The target is peptide deformylase from Flavobacteriales.

Target sequence: MKYIIKTFLFTLLFSTVAYSQQYEKLTTQEKELILVDTTQMMRVTQTKFHNDSIILKSVSKPINPNDKLTKVLAKRMLKSVQDVNHRGVGIAAPQVGINRRMVLVQRFDKENKPFEVFINPEISWKSELMQKGPEGDLSFDERGMIMRHYSVQVQYYNLKGEKVTEILEGFTAVIFQHERDHLDGILLVDRQKEQENLKFKPSSTTANLYFIEK

Starting binder sequence: MIDKEVLKKLIKIFKRKPNVVEFKGSTTKGVRSIIFPRKDGAVLFLRMNPEGKLIVIEITNVDEETIKEINEVLKKEYGITLEELKKELKK

Co-folded model of the target and the binder:
């Protein structure tokens, strides 16, 4: 009995240490931001402020999908994106001051258009077919017409810590690509600059969809 | 124009490789998307207009054997390659 208990405790401790070393721990500053007034929205960062601009232009780090604070952050980000005075269709963690790889996307492809959480999201495939549409951002006033991939295959973790692979298309895919760009410090104005030297040919069958001309 | 039976053959060839996962896309304004991601990272992306005519075909990260088999079918039925088909659909 004593040896069984010691073996179990050793295994549990080893598993806990290995798990926590897979992701960088949240900093004291990050924890303080997430935990202050946990029932309230978080302030949305604005590019007009120097410190906010540094955060928005930084590459974000992975976040532990199983950390309780990840769920708190997601709930507070949801309040921020649903602010009646400054409502959005998506939000990224850098927009609430946290350089961690998590976004919320409103699912226009689902009944009732719920917001869903995408933790450590990646794109594993993107269509050559592109779509053009207007975009805005909660962190600055500039708006613009942006070319996005029509469809993307995405991999992410949900709030249950489960790995999900899924196909997004159309407007939901636009929102996802926009929010994931924030995790790499890329703003819609950066995509506009990237695209200004590209030529786009309308799809042979629709005027609303395009291919990049080689 | 690609016949539905030939398109079914191409899909069958793509799905012969192991661990194919099928994701059906949505229908928007009668235009239908169908996407076949494989666990090895290959993807077949199709779009059809409301009349059922193929308007987009994309095959990404696919092995040489699959491309060869697809080209054999397209060459036999239409005298074209997959690349020629893609270019024709983009006109």
């Amino acid at each position: 009995m004593k040896y069984i208990i010691k073996t179990f405790l050793f295994t549990l401790l080893f598993s806990t240490v290995a798990y926590s070393q897979q992701y960088e721990k949240l900093t004291t500053q990050e924890k303080e931001l997430i935990l202050v007034d946990t029932t309230q929205m978080m302030r949305v960062t604005q590019t007009k402020f120097h410190n906010d601009s540094i955060i928005l232009k930084s590459v974000s780090k992975p976040i532990n999908p199983n950390d309780k604070l990840t769920k708190v952050l997601a709930k507070r980000m949801l309040k921020s994106v649903q602010d009646v005075n400054h409502r959005g269709v998506g939000i990224a963690a850098p927009q609430v001051g946290i350089n961690r790889r998590m976004v919320l996307v409103q699912r226009f492809d689902k009944e009732n258009k719920p917001f869903e959480v995408f933790i450590n999201p990646e794109i594993s495939w993107k269509s050559e077919l592109m779509q053009k549409g207007p975009e805005g951002d909660l962190s600055f006033d500039e708006r613009g017409m942006i070319m996005r991939h029509y469809s993307v295959q995405v991999q992410y973790y949900n709030l249950k810590g489960e790995k999900v692979t899924e196909i997004l298309e159309g407007f939901t895919a636009v929102i996802f690509q926009h929010e994931r760009d924030h995790l790499d410090g890329i703003l819609l104005v950066d995509r506009q600059k990237e695209q200004e030297n590209l030529k786009f040919k309308p799809s042979s069958t629709t005027a609303n969809l395009y291919f990049i001309e080689k | 124009m690609i016949d539905k039976e030939v398109l079914k053959k191409l899909i069958k060839i793509f799905k012969r490789k192991p661990n194919v996962v099928e994701f059906k896309g949505s229908t928007t304004k009668g235009v239908r998307s169908i996407i076949f991601p494989r666990k090895d990272g290959a993807v077949l992306f199709l779009r059809m207009n409301p009349e059922g005519k193929l308007i987009v075909i994309e095959i990404t990260n696919v092995d040489e054997e699959t491309i060869k088999e697809i080209n054999e079918v397209l060459k036999k039925e239409y005298g074209i390659t997959l690349e020629e088909l893609k270019k024709e659909l983009k006109k």

All structures and effects described here are computational predictions, and none has been checked by experiment.

## Round 1: V43I

V43I is predicted to be helpful. On the binder's second strand, V43 packs against target W125, and isoleucine keeps that contact while also reaching target Q153. The extra carbon probably fills more space without giving up the β-branching that suits a strand. I43 enters the parent sequence.

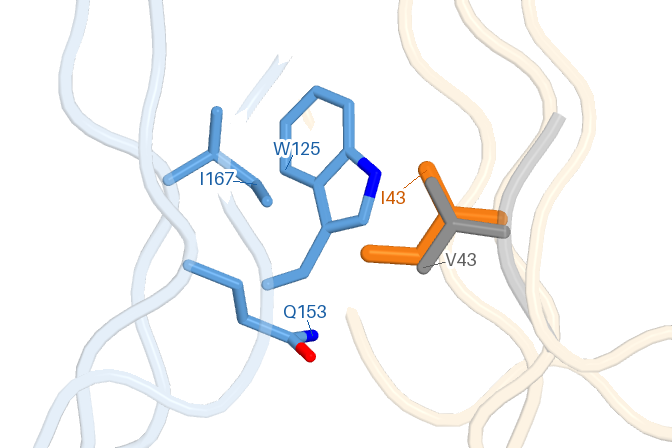
V43I near target W125, Q153 and I167, with the old side chain in gray, the new one in orange and target residues in blue. These views use one predicted model apiece and draw its polar contacts as dashes; the text goes by what most predictions agree on, which may be fewer bonds.

## Round 2: I43Q

The I43Q variant is expected to be a much weaker binder. It has no reliable placement on the target, so glutamine's contacts cannot be read. A flexible, polar side chain is probably a poor substitute for isoleucine against target W125. I43 stays.

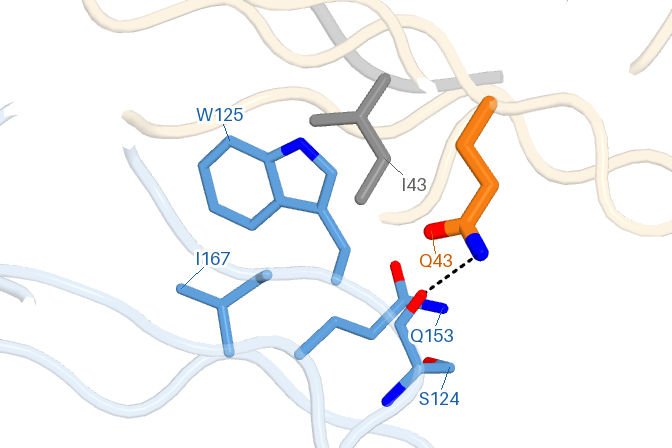
I43Q with target S124, W125, Q153 and I167.

## Round 3: S33N/I55L

Together, S33N/I55L are predicted to help. In this parent, S33 on the first strand only grazes target Y150 and E169, whereas the longer asparagine packs against Y150 and hydrogen-bonds to it. Position 55, on the third strand, has no consistent contact before or after.

Binder R47 trades its contact with target L129 and its hydrogen bond to Y150 for packing on L209, and binder P37 picks up target I167. Neither mutation can be credited alone, and both are carried forward.

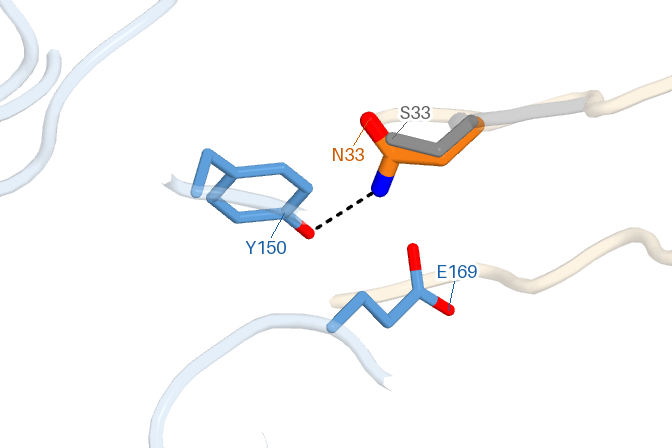
S33N beside target Y150 and E169.

## Round 4: K4D/S26G/V56F

K4D/S26G/V56F is predicted to be very harmful. Position 4, in the first helix, is off the interface, and loop residue 26 still bonds to target E169 through the backbone as glycine. On the third strand, V56 touches target L129 and F211, but phenylalanine keeps only F211.

Binder E58 also loses its hydrogen bond to the target L129 backbone, and binder K86 its salt bridge to target E128. The bulky ring may disturb this patch, though the other mutations could contribute. The parent sequence is unchanged.

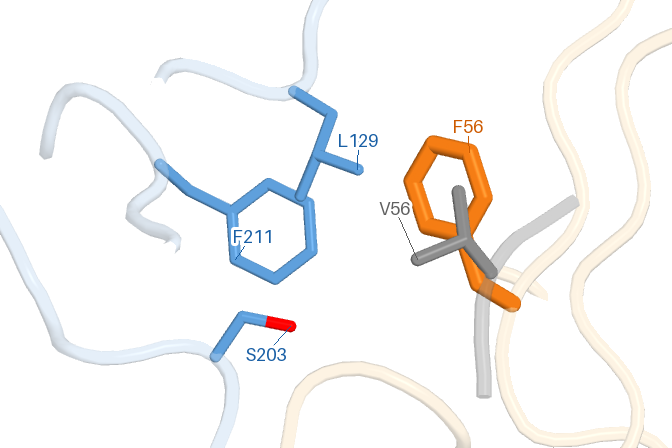
V56F with target L129, S203 and F211.

## Round 5: S26D/I35Y/R47Y

With S26D/I35Y/R47Y, the design is expected to be a weaker binder. D26 keeps a backbone hydrogen bond to target E169 but brings a like charge near it. Y35, on the first strand, packs on target I167 as isoleucine did. On the second strand, Y47 extends arginine's L209 contact to target L129, S203 and F211, with a hydrogen bond to S203.

However, the binder shifts, and its K24, N33 and V56 lose their packing on target I167, Y150 and L129, respectively. The new contacts may come at the expense of the overall fit, and the mutations are dropped.

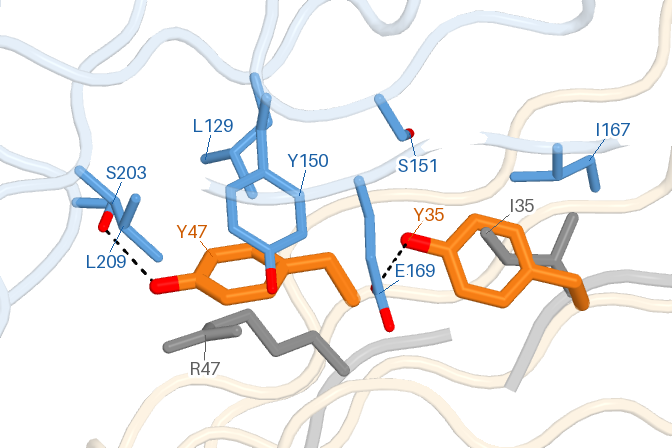
R47Y and I35Y among target L129, Y150, S151, I167, E169, S203 and L209.

## Round 6: R47G/K90N

The pair R47G/K90N is predicted to do serious harm, leaving no dependable model of the complex. In the parent, R47 packs on target L209. K90, in the third helix, forms a salt bridge with target E128, packs on F211 and makes a backbone hydrogen bond to K201. Asparagine lacks lysine's charge and reach, while glycine removes a side chain and may loosen the strand. Either could matter, and neither is kept.

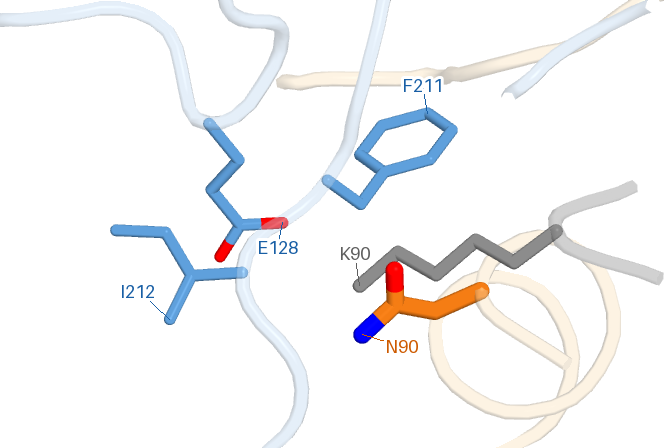
K90N near target E128, F211 and I212.

## Round 7: R47A

R47A alone is expected to give a far weaker binder. Arginine's packing on target L209 gives way to a marginal contact with L129. Binder T28 and V31 pick up target Y150 and L209, but the binder's K24 loses target I167 and its K86 loses the salt bridge to target E128. A long side chain at 47 seems to help seat the wider interface, so arginine stays.

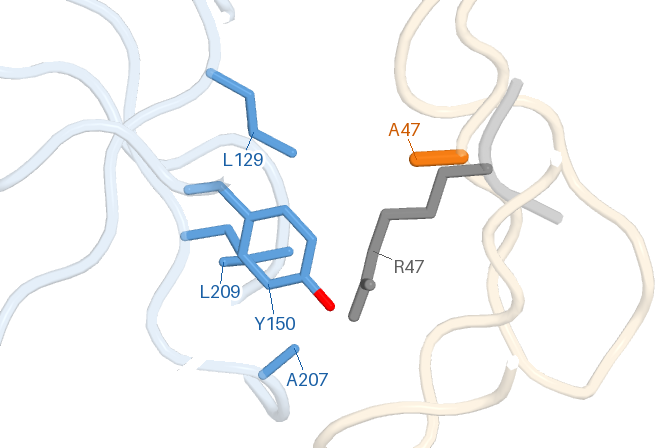
R47A with target L129, Y150, A207 and L209.

## Round 8: K24T/N33R/F45W

K24T/N33R/F45W is predicted to be strongly harmful, and the binding arrangement becomes uncertain. In the parent, loop residue K24 touches target I167, N33 bonds to target Y150, and F45 on the second strand lies against target W125, S127, L129 and Y150. Tryptophan may be too large for that enclosed spot, but its effect cannot be separated from the other two. All three are discarded.

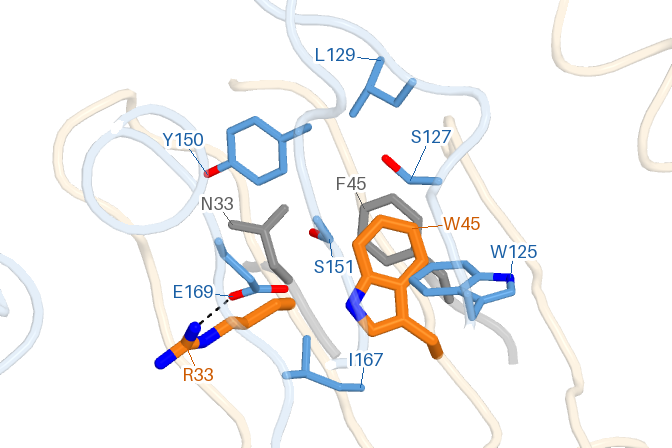
F45W and N33R with target W125, S127, L129, Y150, S151, I167 and E169.

## Round 9: E58D

The E58D variant is expected to be a much weaker binder, with no trustworthy pose. From the third strand, E58 packs on target S127 and E128 and hydrogen-bonds to the backbone of E128 and L129, despite the nearby negative charge of E128. Aspartate is one carbon shorter, so it plausibly keeps the repulsion while falling short of those bonds. Glutamate is retained.

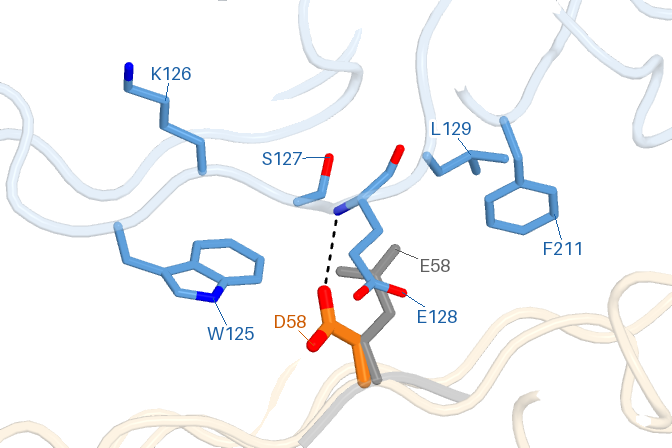
E58D alongside target W125, K126, S127, E128, L129 and F211.

## Round 10: K24L/I35L

A large harmful effect is predicted for K24L/I35L, and the complex cannot be modelled with confidence. Both original residues pack on target I167. Leucine could in principle do the same, so the contacts do not explain the loss, although β-branching at 35 or charge at 24 may matter. The parent sequence stands.

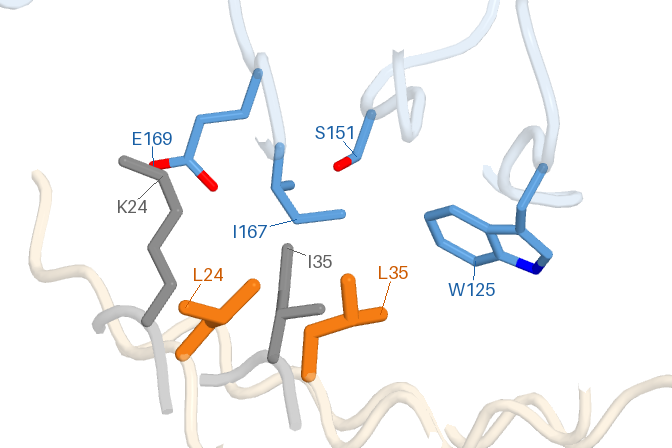
I35L and K24L near target W125, S151, I167 and E169.

## Round 11: I43E/F45V

I43E/F45V is expected to make a far weaker binder, without a well-defined position on the target. Both parent residues pack on target W125. Glutamate would put a charge against that ring, and valine would leave much of phenylalanine's space empty. Both are plausible causes, and neither mutation is kept.

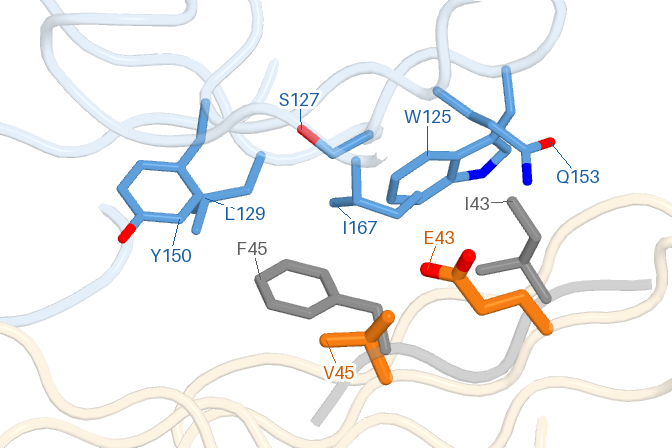
F45V and I43E laid onto the parent's pose, with target W125, S127, L129, Y150, Q153 and I167.

## Round 12: N33I/R47Q/K86F

For N33I/R47Q/K86F, the prediction is severe harm, with no reliable pose to inspect. Isoleucine cannot make N33's hydrogen bond to target Y150, and glutamine shortens the side chain that reaches target L209. Phenylalanine cannot replace the salt bridge from K86, in the third helix, to target E128. Their separate costs are unknown, and the parent is kept.

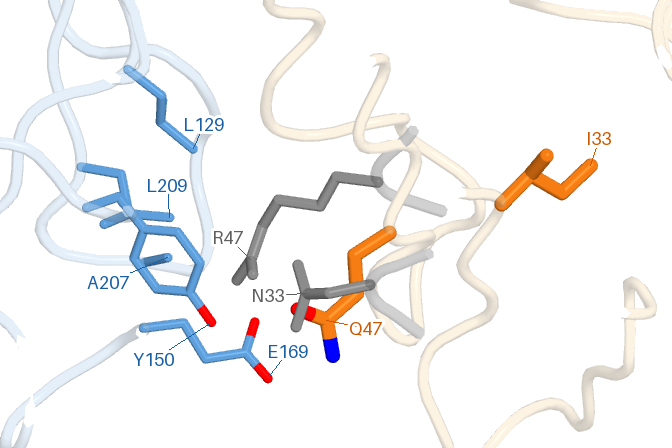
R47Q and N33I laid onto the parent's pose, with target L129, Y150, E169, A207 and L209.

## Round 13: I43L/K91R

The I43L/K91R design is expected to be a much weaker binder. Leucine still packs on target W125 and Q153, and terminal residue 91 only brushes target K201 either way. Binder P37 loses target I167, however, and binder F45 loses target Y150. Leucine's different branching may alter how the sheet sits, but these small changes hardly explain so large a drop, and K91R is not ruled out. Both are dropped.

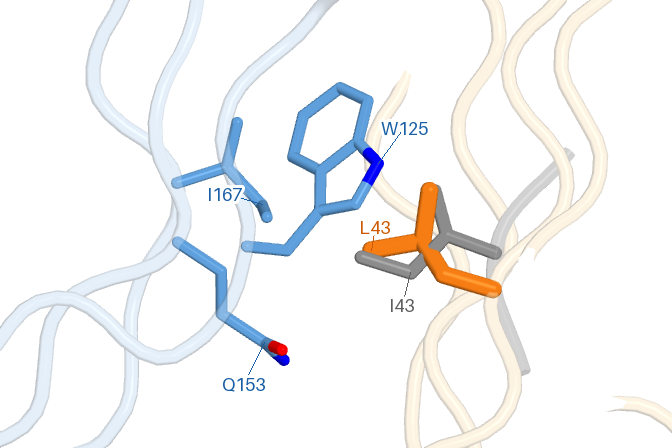
I43L with target W125, Q153 and I167.

## Round 14: S26N/L89T

S26N/L89T is predicted to be harmless, though no improvement. N26 bonds to target E169 through the backbone, and position 89 in the third helix has no lasting contact in either design. Binder F23 gains packing on target I167 and E169, while binder K24 and R47 lose target I167 and L209. These changes appear to balance, and the parent sequence remains.

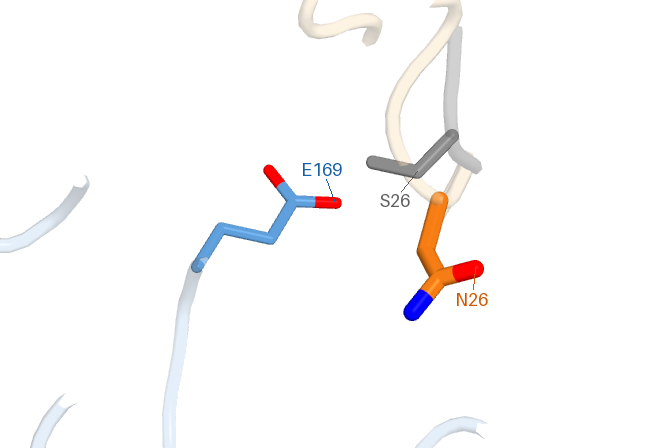
S26N beside target E169.

## Round 15: N33S/P50K/E51D

N33S/P50K/E51D is expected to yield a stronger binder. Position 33 returns to serine, exchanging its contacts with target Y150 for a hydrogen bond to target E169. Binder S26 now bonds to E169 through the backbone, and binder F23 packs on target I167 and E169, while binder K24 and P37 leave I167.

Loop positions 50 and 51 make no consistent contact before or after, so any effect of theirs is probably indirect. Asparagine is evidently not required at 33, but the gain belongs to the three mutations together, and all enter the parent sequence.

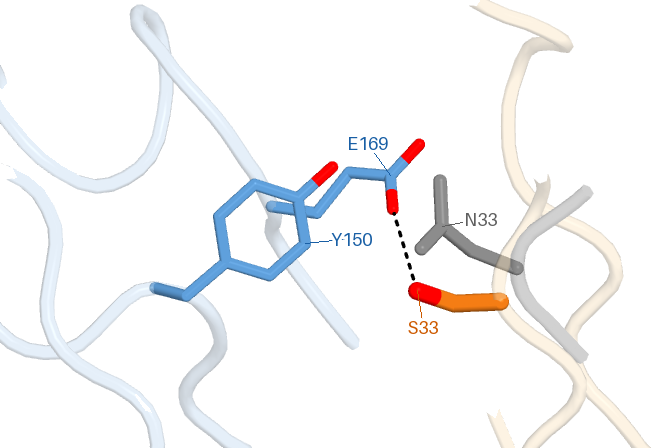
N33S with target Y150 and E169.

## Round 16: F45V

On its own, F45V is predicted to be very harmful. F45 spans target W125, S127 and L129, whereas valine reaches only W125. The binder shifts, and its R47 leaves target Y150 for a hydrogen bond to S151 and a salt bridge to E169. Binder I43 loses target Q153, and binder S26 its bond to target E169. The phenyl ring seems to hold the sheet in place, so F45 stays.

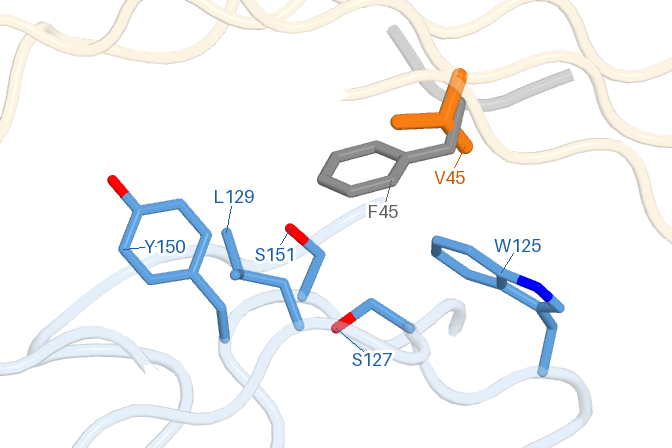
F45V among target W125, S127, L129, Y150 and S151.

## What the target wants

The best design comes from round 15 and carries V43I/P50K/E51D/I55L relative to the start. It is expected to be a much stronger binder than the starting design, and its interface is modelled with confidence.

Final binder sequence: MIDKEVLKKLIKIFKRKPNVVEFKGSTTKGVRSIIFPRKDGAILFLRMNKDGKLLVIEITNVDEETIKEINEVLKKEYGITLEELKKELKK

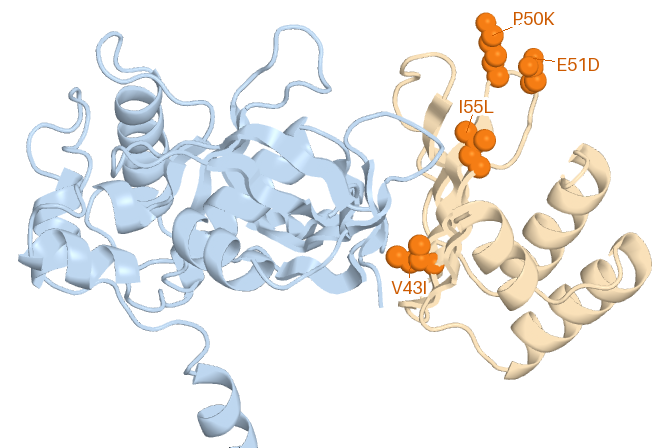
The final complex, with the target in pale blue, the binder in pale orange and side chains that differ from the start as orange spheres.

The predictions favor a closely fitted, hydrophobic sheet face over target W125, L129 and I167, supplied by binder I35, I43 and F45, with T60 hydrogen-bonding to W125. Isoleucine does best among the residues tried at 43, and phenylalanine at 45. Around this core, they favor glutamate at 58 to reach the target backbone at E128 and L129, and arginine at 47, which finally rests on target Y150.

The best design also keeps lysines at 86 and 90 opposite target E128, a compact V56 against target F211, and F23, S26 and S33 around target E169. Support for these is less direct, since none was changed alone.

The clearest predicted liabilities are a polar residue at 43 and shorter side chains at 45, 47 or 58. Larger aromatics at 35, 45, 47 and 56 also appear only in designs predicted to be weaker, though always alongside other mutations.